Working through changes to a nanobody against a TRASH domain-containing protein

The thing to notice on this target is a pair of neighbouring cysteines, sitting in a loop just before a short helix. The target is a TRASH domain-containing protein from the PVC group, possibly one domain of a longer chain, and TRASH domains are known for their conserved cysteines. The binder is a nanobody. No lab affinities support anything below: the structures and the binding outcomes are all computed, so read them as predictions.

Target sequence: MKILQLTAFLALSGSLLFTSSCGEAVSAKPYPLDTCLVSGEKLGEMGAPVVINHEGQEIKFCCKSCLPDFKEDPAKYLKKLTEKKD
Starting nanobody sequence: QVKLEESGGGSVQAGGSLRLSCAASGHTSNINAVGWFRQVPGKEREGVARIIIKYGEIWYADSVRDRFTISQDNAKNTVYLQMNSLKLEDTAIYYCTLVLPPKEVTEPGERVWGQGTQVTVSS

The predicted pose of the binder on its target:
Amino acid sequence: MKILQLTAFLALSGSLLFTSSCGEAVSAKPYPLDTCLVSGEKLGEMGAPVVINHEGQEIKFCCKSCLPDFKEDPAKYLKKLTEKKD
Amino acid sequence: QVKLEESGGGSVQAGGSLRLSCAASGHTSNINAVGWFRQVPGKEREGVARIIIKYGEIWYADSVRDRFTISQDNAKNTVYLQMNSLKLEDTAIYYCTLVLPPKEVTEPGERVWGQGTQVTVSS
Repeated sequence: MKILQLTAFLALSGSLLFTSSCGEAVSAKPYPLDTCLVSGEKLGEMGAPVVINHEGQEIKFCCKSCLPDFKEDPAKYLKKLTEKKD
Repeated sequence: QVKLEESGGGSVQAGGSLRLSCAASGHTSNINAVGWFRQVPGKEREGVARIIIKYGEIWYADSVRDRFTISQDNAKNTVYLQMNSLKLEDTAIYYCTLVLPPKEVTEPGERVWGQGTQVTVSS
């Protein structure tokens, strides 16, 4: 008669969980350009920018139809963000 | 090198219509988007309409939505702005514009402007 005591200590694995911090946004690195990542168009002059979060990086486009081009080859466009403007 | 020429401007009575044309010439194979701006002298320019050539996606300013229609004729490298139900406040110089893809990935694209065409709406 001794077996039941052992199991009580194991339950601590408390996974006590942070259940659900809704609204905890992953911190997105701000978009550093004032132009569309795909087209090079100046943002805001012809409608509101389309904004997404790509793997922790905020990205802005001039229009929705830039998304297919970005998704086809994200690395091609993301180079603009890792190199500084002149 | 790409050049833009606007045409179709002029004078019209309120309620009338005009169609502007923007013809592109030169190395036009990389044109992504064509837009129209307008400017009243002494005021900041205002975006009017834009079309994304590859996808046909169109944007209009709220002030012209349902009255203006932008369209393209790819065989002629020409974009049109059909302006219906014209109002006095539509009086401005209208400019066609586009952005060329940059030569280097890290550089901004080059914006090209037309010379402008006057639209005058009278009562």

Numbering is sequential along each chain, not an antibody scheme.

The cysteines are the target's C62 and C63. Around them lie a loop with S39 and E41, another with E45, M46 and G47, the helix carrying K64, S65, C66 and D69, and a second helix with K76, Y77, K79 and K80, followed by E83.

In the starting model, CDR2 of the binder covers the middle. R50 hydrogen bonds to the backbone of M46 and C62, I52 rests on C63, K54 forms a salt bridge with D69, and Y55 touches S65 and D69. E57 hydrogen bonds to S65 and to the backbone of K64 and S65, while W59 covers M46 and G47. From the framework, F37 sits against E45 and M46, and R45 pairs with E45. In CDR3, V99 and R111 meet E41, and V105 lies on K80. This is the first template, and each variant is compared with the best design so far.

As for R50Q plus Y55L, the binder is predicted to end up binding worse. Both positions are in CDR2. Before the changes, R50 holds the backbone of M46 and C62, and Y55 hydrogen bonds to the target's D69. The model places neither new side chain with confidence, so those contacts can't be counted on. Both replacements are uncharged, and leucine can't hydrogen bond through its side chain, which may contribute. The pair can't say which change matters, and the template stays.

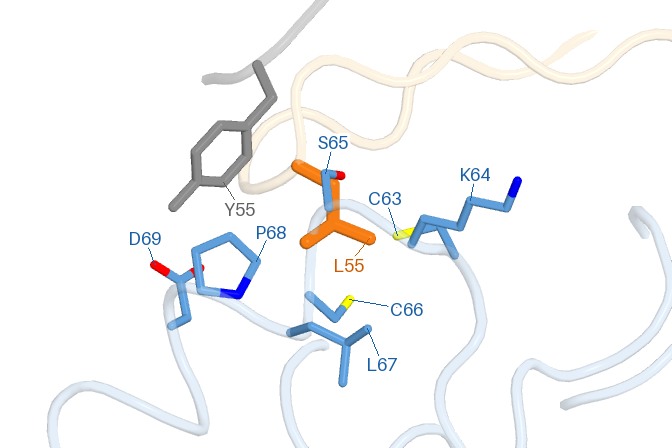
Close-up of Y55L laid onto the earlier design's pose, near the target's S65, P68 and D69, with the old side chain gray, the new one orange and target residues blue. Throughout, dashed lines are the polar contacts of just the one model drawn; only those that persist from model to model count as bonds in the text.

With R50Q alone, this binder is predicted to grip the target worse. Here the arginine's contacts with M46 and C62 are the only ones directly replaced, and Q50 has no reliable position in the model. Glutamine is shorter and carries no charge, so it is probably a poor stand-in for a long, positive side chain. The template is unchanged.

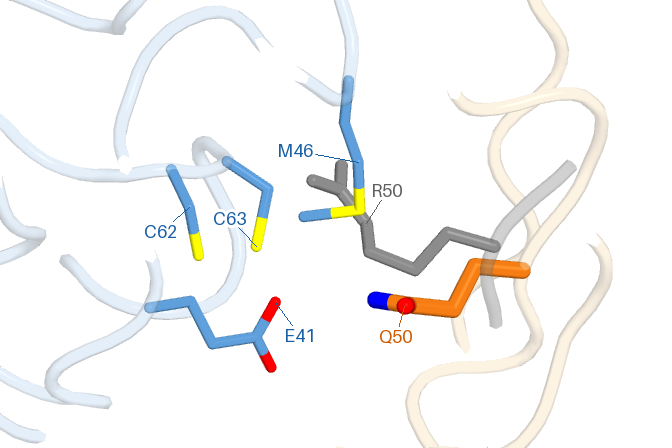
Close-up of R50Q, with the target's E41, M46, C62 and C63.

Predicted binding to the target after Y55L alone: reduced, tentatively. The tyrosine touches S65 and D69 and hydrogen bonds to D69. The leucine's placement is uncertain, and its side chain has no way to make that hydrogen bond, which is a likely part of the loss. So R50Q and Y55L each look harmful on their own, and the template stays as it was.

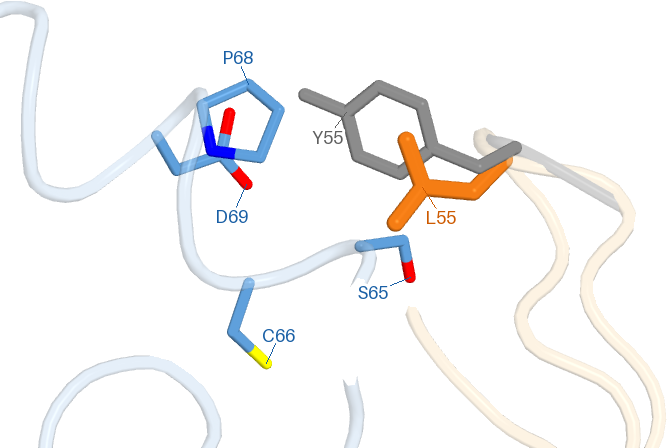
Close-up of Y55L laid onto the earlier design's pose, with the target's S65, C66, P68 and D69.

With K54L and W59Q, the binder is expected to bind less tightly. Both are CDR2 positions. K54 starts with a salt bridge to the target's D69, and W59 covers M46 and G47 with a broad aromatic ring. Neither new side chain is modelled confidently. Leucine can't keep a salt bridge and glutamine has no ring, so either change could be costly, but the two aren't separated. The template doesn't move.

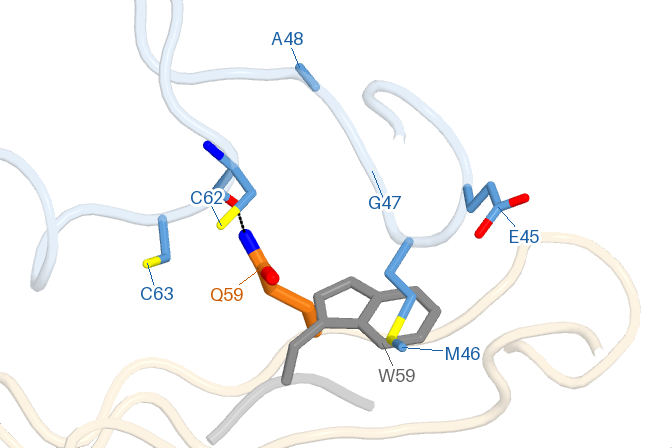
Close-up of W59Q, with the target's E45, M46, G47 and C62.

As for N32H, in CDR1, the binder is predicted to end up binding better. The asparagine only grazes the target's S39, whereas the histidine settles against it. A larger, aromatic side chain probably fills more of the space there. This variant becomes the template, so H32 is carried forward.

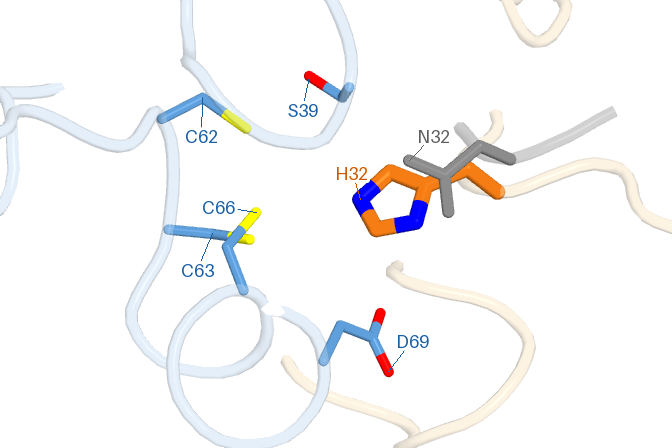
Close-up of N32H, with the target's S39, C62, C63 and C66.

With Y55R and E57L, this binder is predicted to grip the target far worse. Y55 rests on S65, P68 and D69 and hydrogen bonds to D69. E57, also in CDR2, hydrogen bonds to S65 and to the backbone of K64 and S65. Neither replacement gets a trustworthy position. Leucine can't hydrogen bond as glutamate does, a plausible part of the damage, but the pair leaves the effect of Y55R unknown. The template with H32 stays.

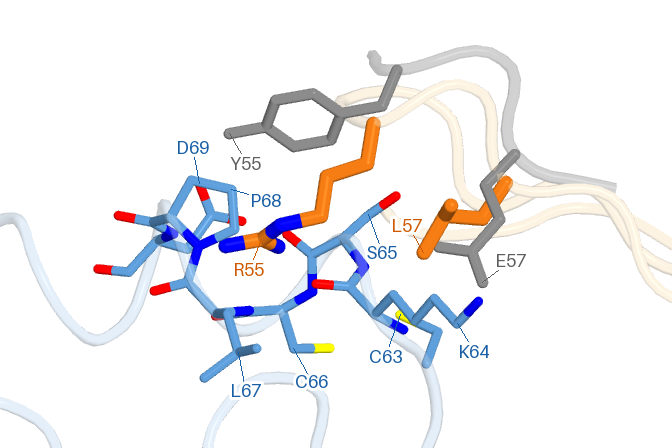
Close-up of Y55R and E57L laid onto the earlier design's pose, with the target's K64, S65, P68 and D69.

Predicted binding to the target after G35V and E57Y: greatly reduced, tentatively. G35, in CDR1, makes only slight contact with the target's M46, while E57 has its hydrogen bonds to K64 and S65. Neither V35 nor Y57 is placed confidently. Tyrosine lacks glutamate's negative charge and is much bulkier, which may not suit that spot, but valine at 35 could also be to blame. The template stays.

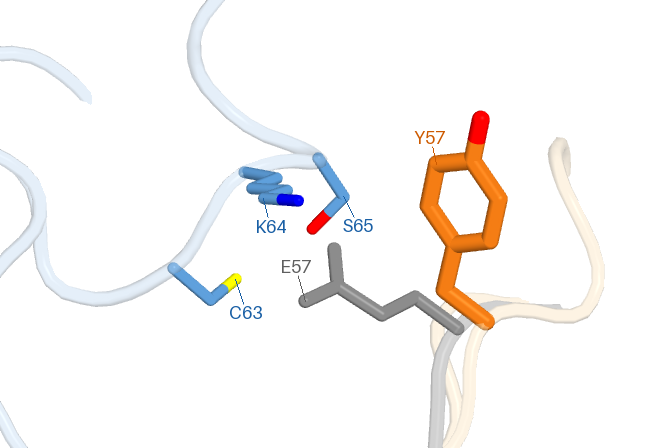
Close-up of E57Y, with the target's C63, K64 and S65.

With R50K and P101R, the binder is expected to bind more tightly. In the current template R50 forms a salt bridge with the target's E41, lies on M46 and bonds to the backbone of C62. K50 keeps all of that and adds a hydrogen bond to the backbone of M46. In CDR3, neither P101 nor R101 shows a steady contact with the target, though E57 now also touches C63. Lysine keeps the positive charge that E41 favors, which probably helps it fit. The two changes aren't separated, and both go into the new template.

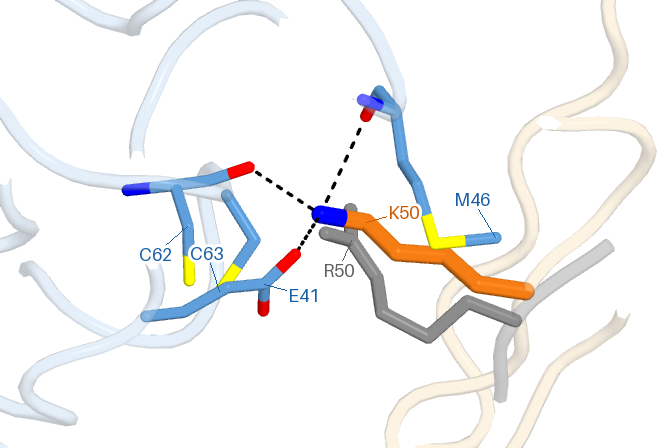
Close-up of R50K, with the target's E41, M46, C62 and C63.

As for E57T, the binder is predicted to end up binding far worse. E57 touches C63 and K64, and hydrogen bonds to S65 and to the backbone of K64 and S65. T57 keeps just the hydrogen bond to S65. Threonine is shorter and uncharged, so it probably can't reach everything the glutamate does. With only one change made, the loss belongs to position 57. The template stays.

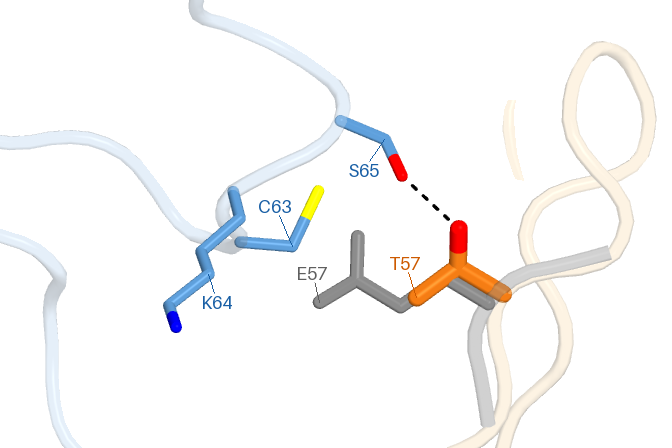
Close-up of E57T, with the target's C63, K64 and S65.

With H32M, this binder is predicted to grip the target worse. H32 now lies against both S39 and C62 of the target, and M32 keeps S39 but loses C62. Methionine is flexible and has no ring, which may make it a looser fit in this part of CDR1. Histidine remains in the template.

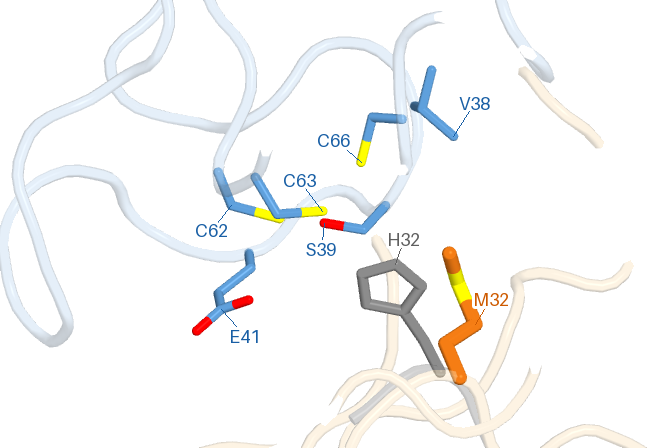
Close-up of H32M, with the target's S39, E41, C62 and C63.

Predicted binding to the target after I52V and Y55T: improved, tentatively. Both sit in CDR2. V52 still rests on C63, as the isoleucine did. T55 gives up the tyrosine's hydrogen bond to D69 and makes one to S65 instead, while still touching S65. Threonine is small but can hydrogen bond, unlike the leucine tried here earlier, and that may be why it is tolerated. Which of the two changes brings the gain is unknown. Both are carried forward in a new template.

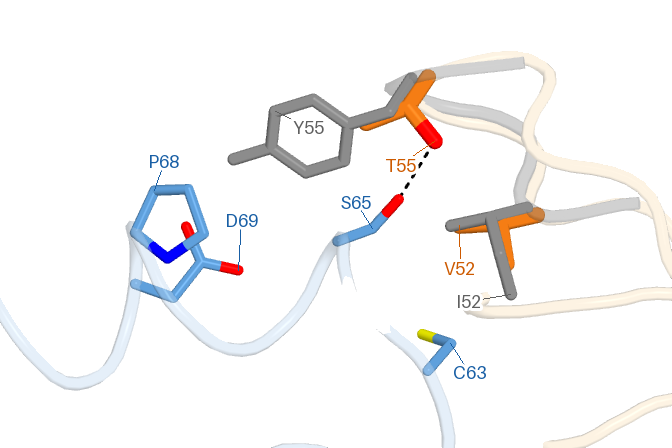
Close-up of Y55T and I52V, with the target's C63, S65, P68 and D69.

With A33S, in CDR1, the binder is expected to bind about as tightly as before. The alanine only brushes the target's E41, and the serine hydrogen bonds to it. E41 already pairs with the binder's K50 and R111, so one more polar contact may add little. The template keeps A33.

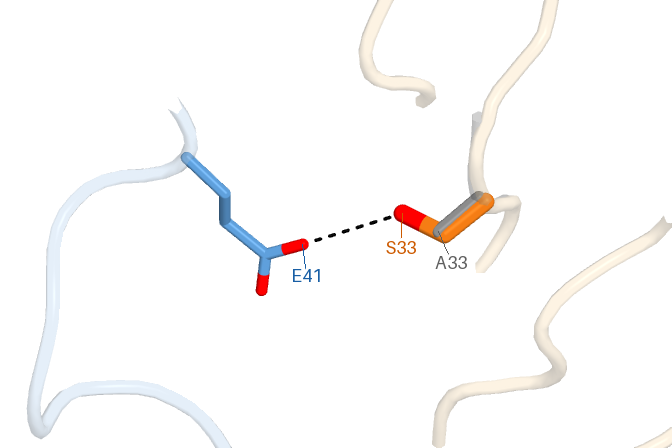
Close-up of A33S, with the target's E41.

As for R101I, the binder is predicted to end up binding about as well as before. In the current template, R101 in CDR3 reaches the target's D69 in a salt bridge. I101 can't form one and has no steady contact. That salt bridge therefore seems to contribute little, perhaps because it is exposed to water. R101 stays in the template.

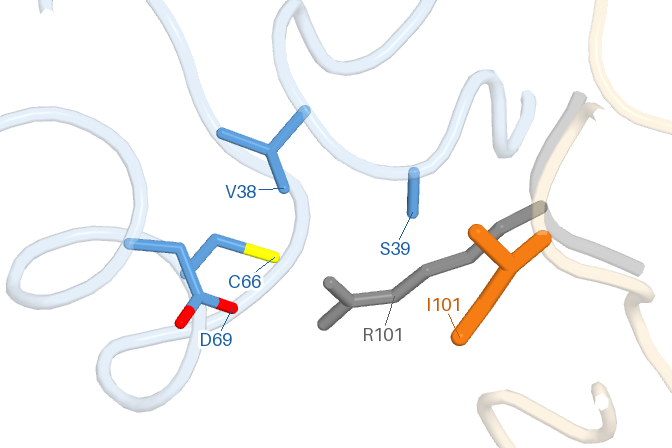
Close-up of R101I, with the target's V38, S39, C66 and D69.

With E57I and E107D, this binder is predicted to grip the target far worse. I57 touches only S65, and every hydrogen bond from E57 is gone, as expected for a side chain with no polar group. In CDR3, the backbone of E107 hydrogen bonds to K80, and D107 merely skims that lysine. Nearby, H32 and K50 lose their contacts with C62, and V52 loses C63. The share due to E107D can't be read from this pair. The template stays.

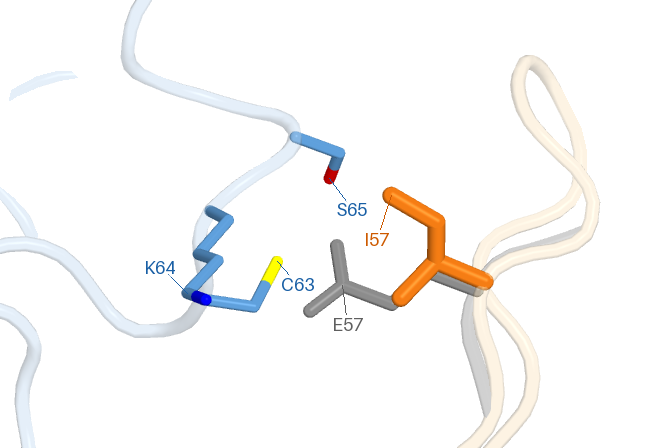
Close-up of E57I, with the target's C63, K64 and S65.

Predicted binding to the target after T106P and R111V: reduced, tentatively. Both are in CDR3. T106 rests against the target's E83, and P106 makes only faint contact with K80 and E83. R111 has a salt bridge with E41, and V111 touches nothing steadily. Valine has no charge to offer E41, a likely part of the loss, but the changes come as a pair. The template is kept.

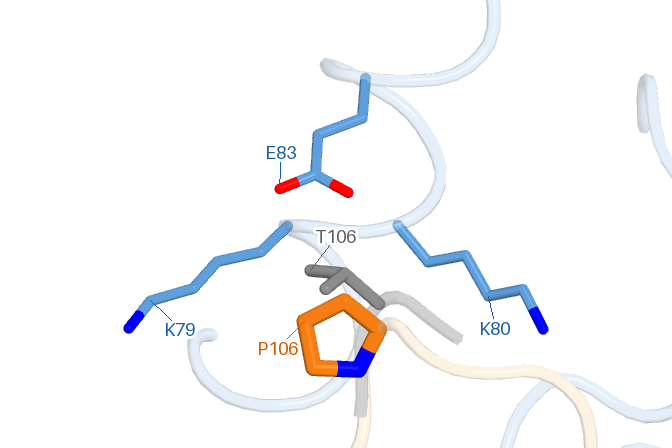
Close-up of T106P, with the target's K79, K80 and E83.

With E57D and T106N, the binder is expected to bind far less tightly. D57 keeps the hydrogen bond to S65 but loses the ones to the backbone of K64 and S65, along with the contacts to C63 and K64. Aspartate has the same charge as glutamate but is shorter, so length probably matters as well as charge. N106 has only a slight contact with E83, and V105 lets go of Y77. T106N may contribute, and the template stays.

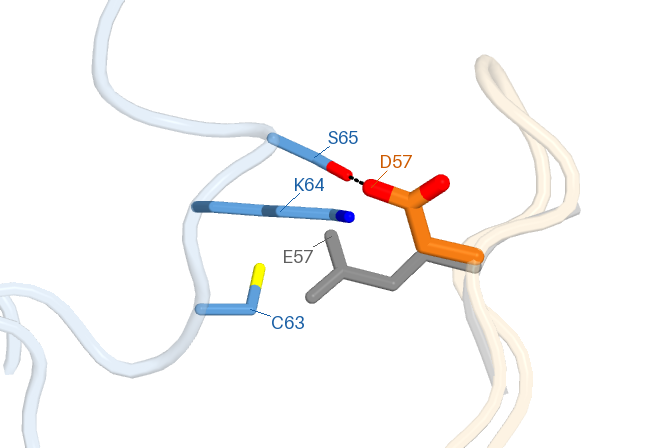
Close-up of E57D, with the target's C63, K64 and S65.

As for K50R and T55Y, the binder is predicted to end up binding worse. These put the starting residues back at two CDR2 positions. R50 keeps the salt bridge with E41 and gains a hydrogen bond to the backbone of M46. Y55 regains D69 but loses its hydrogen bond to S65, and R101 loses its salt bridge with D69. The contacts look more traded than lost, so they don't really explain the drop. The template keeps K50 and T55.

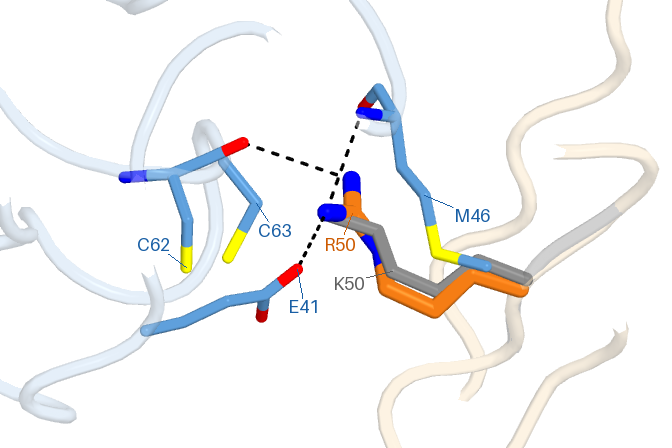
Close-up of K50R, with the target's E41, M46, C62 and C63.

With H32Y and L100M, this binder is predicted to grip the target far worse. Y32 keeps S39 and swaps C62 for C63 and C66. In CDR3, both L100 and M100 just graze S39, and V52 even gains contact with S65. The contacts don't account for so large a drop. Tyrosine is bulkier than histidine and may strain the fit, but L100M could matter too. H32 and L100 stay.

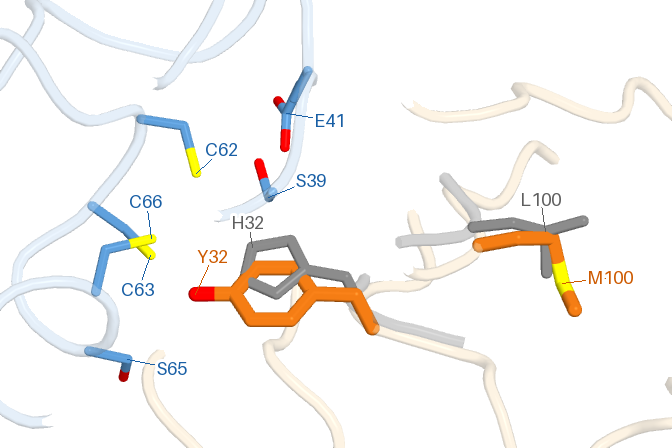
Close-up of H32Y and L100M, with the target's S39, C62, C63 and C66.

Predicted binding to the target after E57L alone: greatly reduced, tentatively. E57 has its full set of contacts with C63, K64 and S65, and L57 can't be placed reliably. Leucine is similar in size to glutamate but has no charge and no hydrogen bonding group, so bulk alone probably isn't enough here. The template is unchanged.

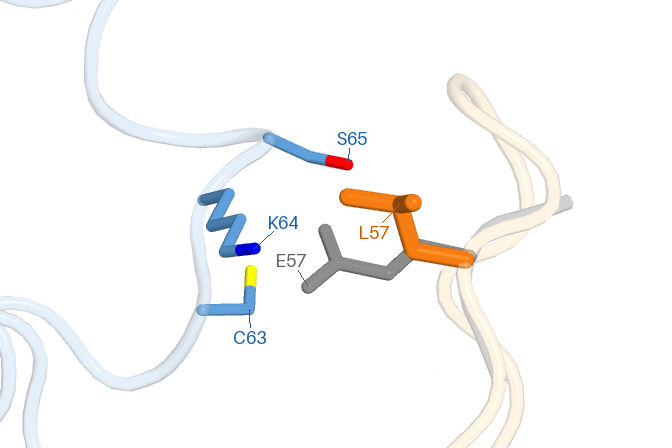
Close-up of E57L laid onto the earlier design's pose, with the target's C63, K64 and S65.

The best design overall is therefore the template from I52V and Y55T, which also carries N32H, R50K and P101R. It is predicted to bind far better than the starting nanobody, and its modelled interface is held with moderate confidence.

Final nanobody sequence: QVKLEESGGGSVQAGGSLRLSCAASGHTSNIHAVGWFRQVPGKEREGVAKIVIKTGEIWYADSVRDRFTISQDNAKNTVYLQMNSLKLEDTAIYYCTLVLRPKEVTEPGERVWGQGTQVTVSS

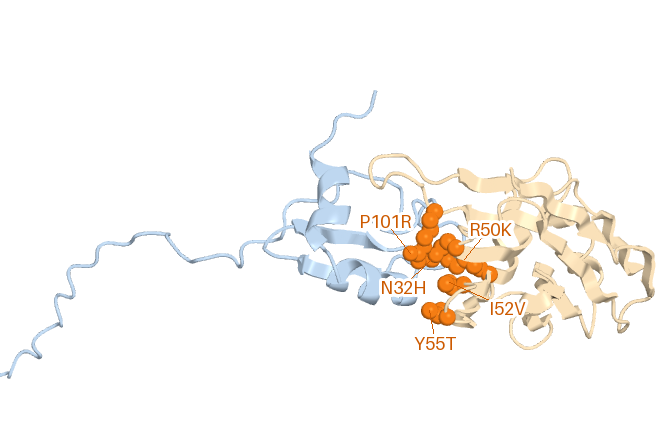
The whole final complex, with the target pale blue, the binder pale orange, and the side chains that differ from the start shown as orange spheres.

So what does this target want from a binder? The predictions favor a well-filled CDR2 over the C62 to S65 stretch, and E57 is the clearest case. It needs a side chain that is both long and negatively charged, able to hydrogen bond to S65 and to the backbone of K64 and S65. Threonine and leucine each look far worse there on their own. Aspartate, isoleucine and tyrosine look far worse too, though each came with a second change.

Position 50 favors a long, positive side chain facing E41 and the backbone near M46 and C62. Glutamine alone is predicted to be worse. Lysine is in the best design, but its edge over arginine was never tested alone. Position 55 seems to accept a small polar residue beside S65, and leucine is one to avoid. Threonine arrived together with V52, so the credit is shared. V52 itself keeps a modest greasy contact with C63.

In CDR1, histidine at 32 is favored, lying against S39 and C62. Asparagine and methionine are predicted to be worse, and tyrosine is doubtful because it was only tried with L100M. Positions 33 and 101 look forgiving: an extra hydrogen bond to E41 or a lost salt bridge to D69 changes little in the predictions.

It also seems wise to keep W59 over M46 and G47, R111 facing E41, and T106 by E83, but these were only changed in pairs, so the evidence is softer. F37, R45 and V99 hold contacts with E45, M46 and E41 throughout the design, yet were never varied, so how much they matter is open. The general lesson is that a new contact isn't automatically a gain: what the predictions reward most is keeping the glutamate at 57 and fitting the residues around it.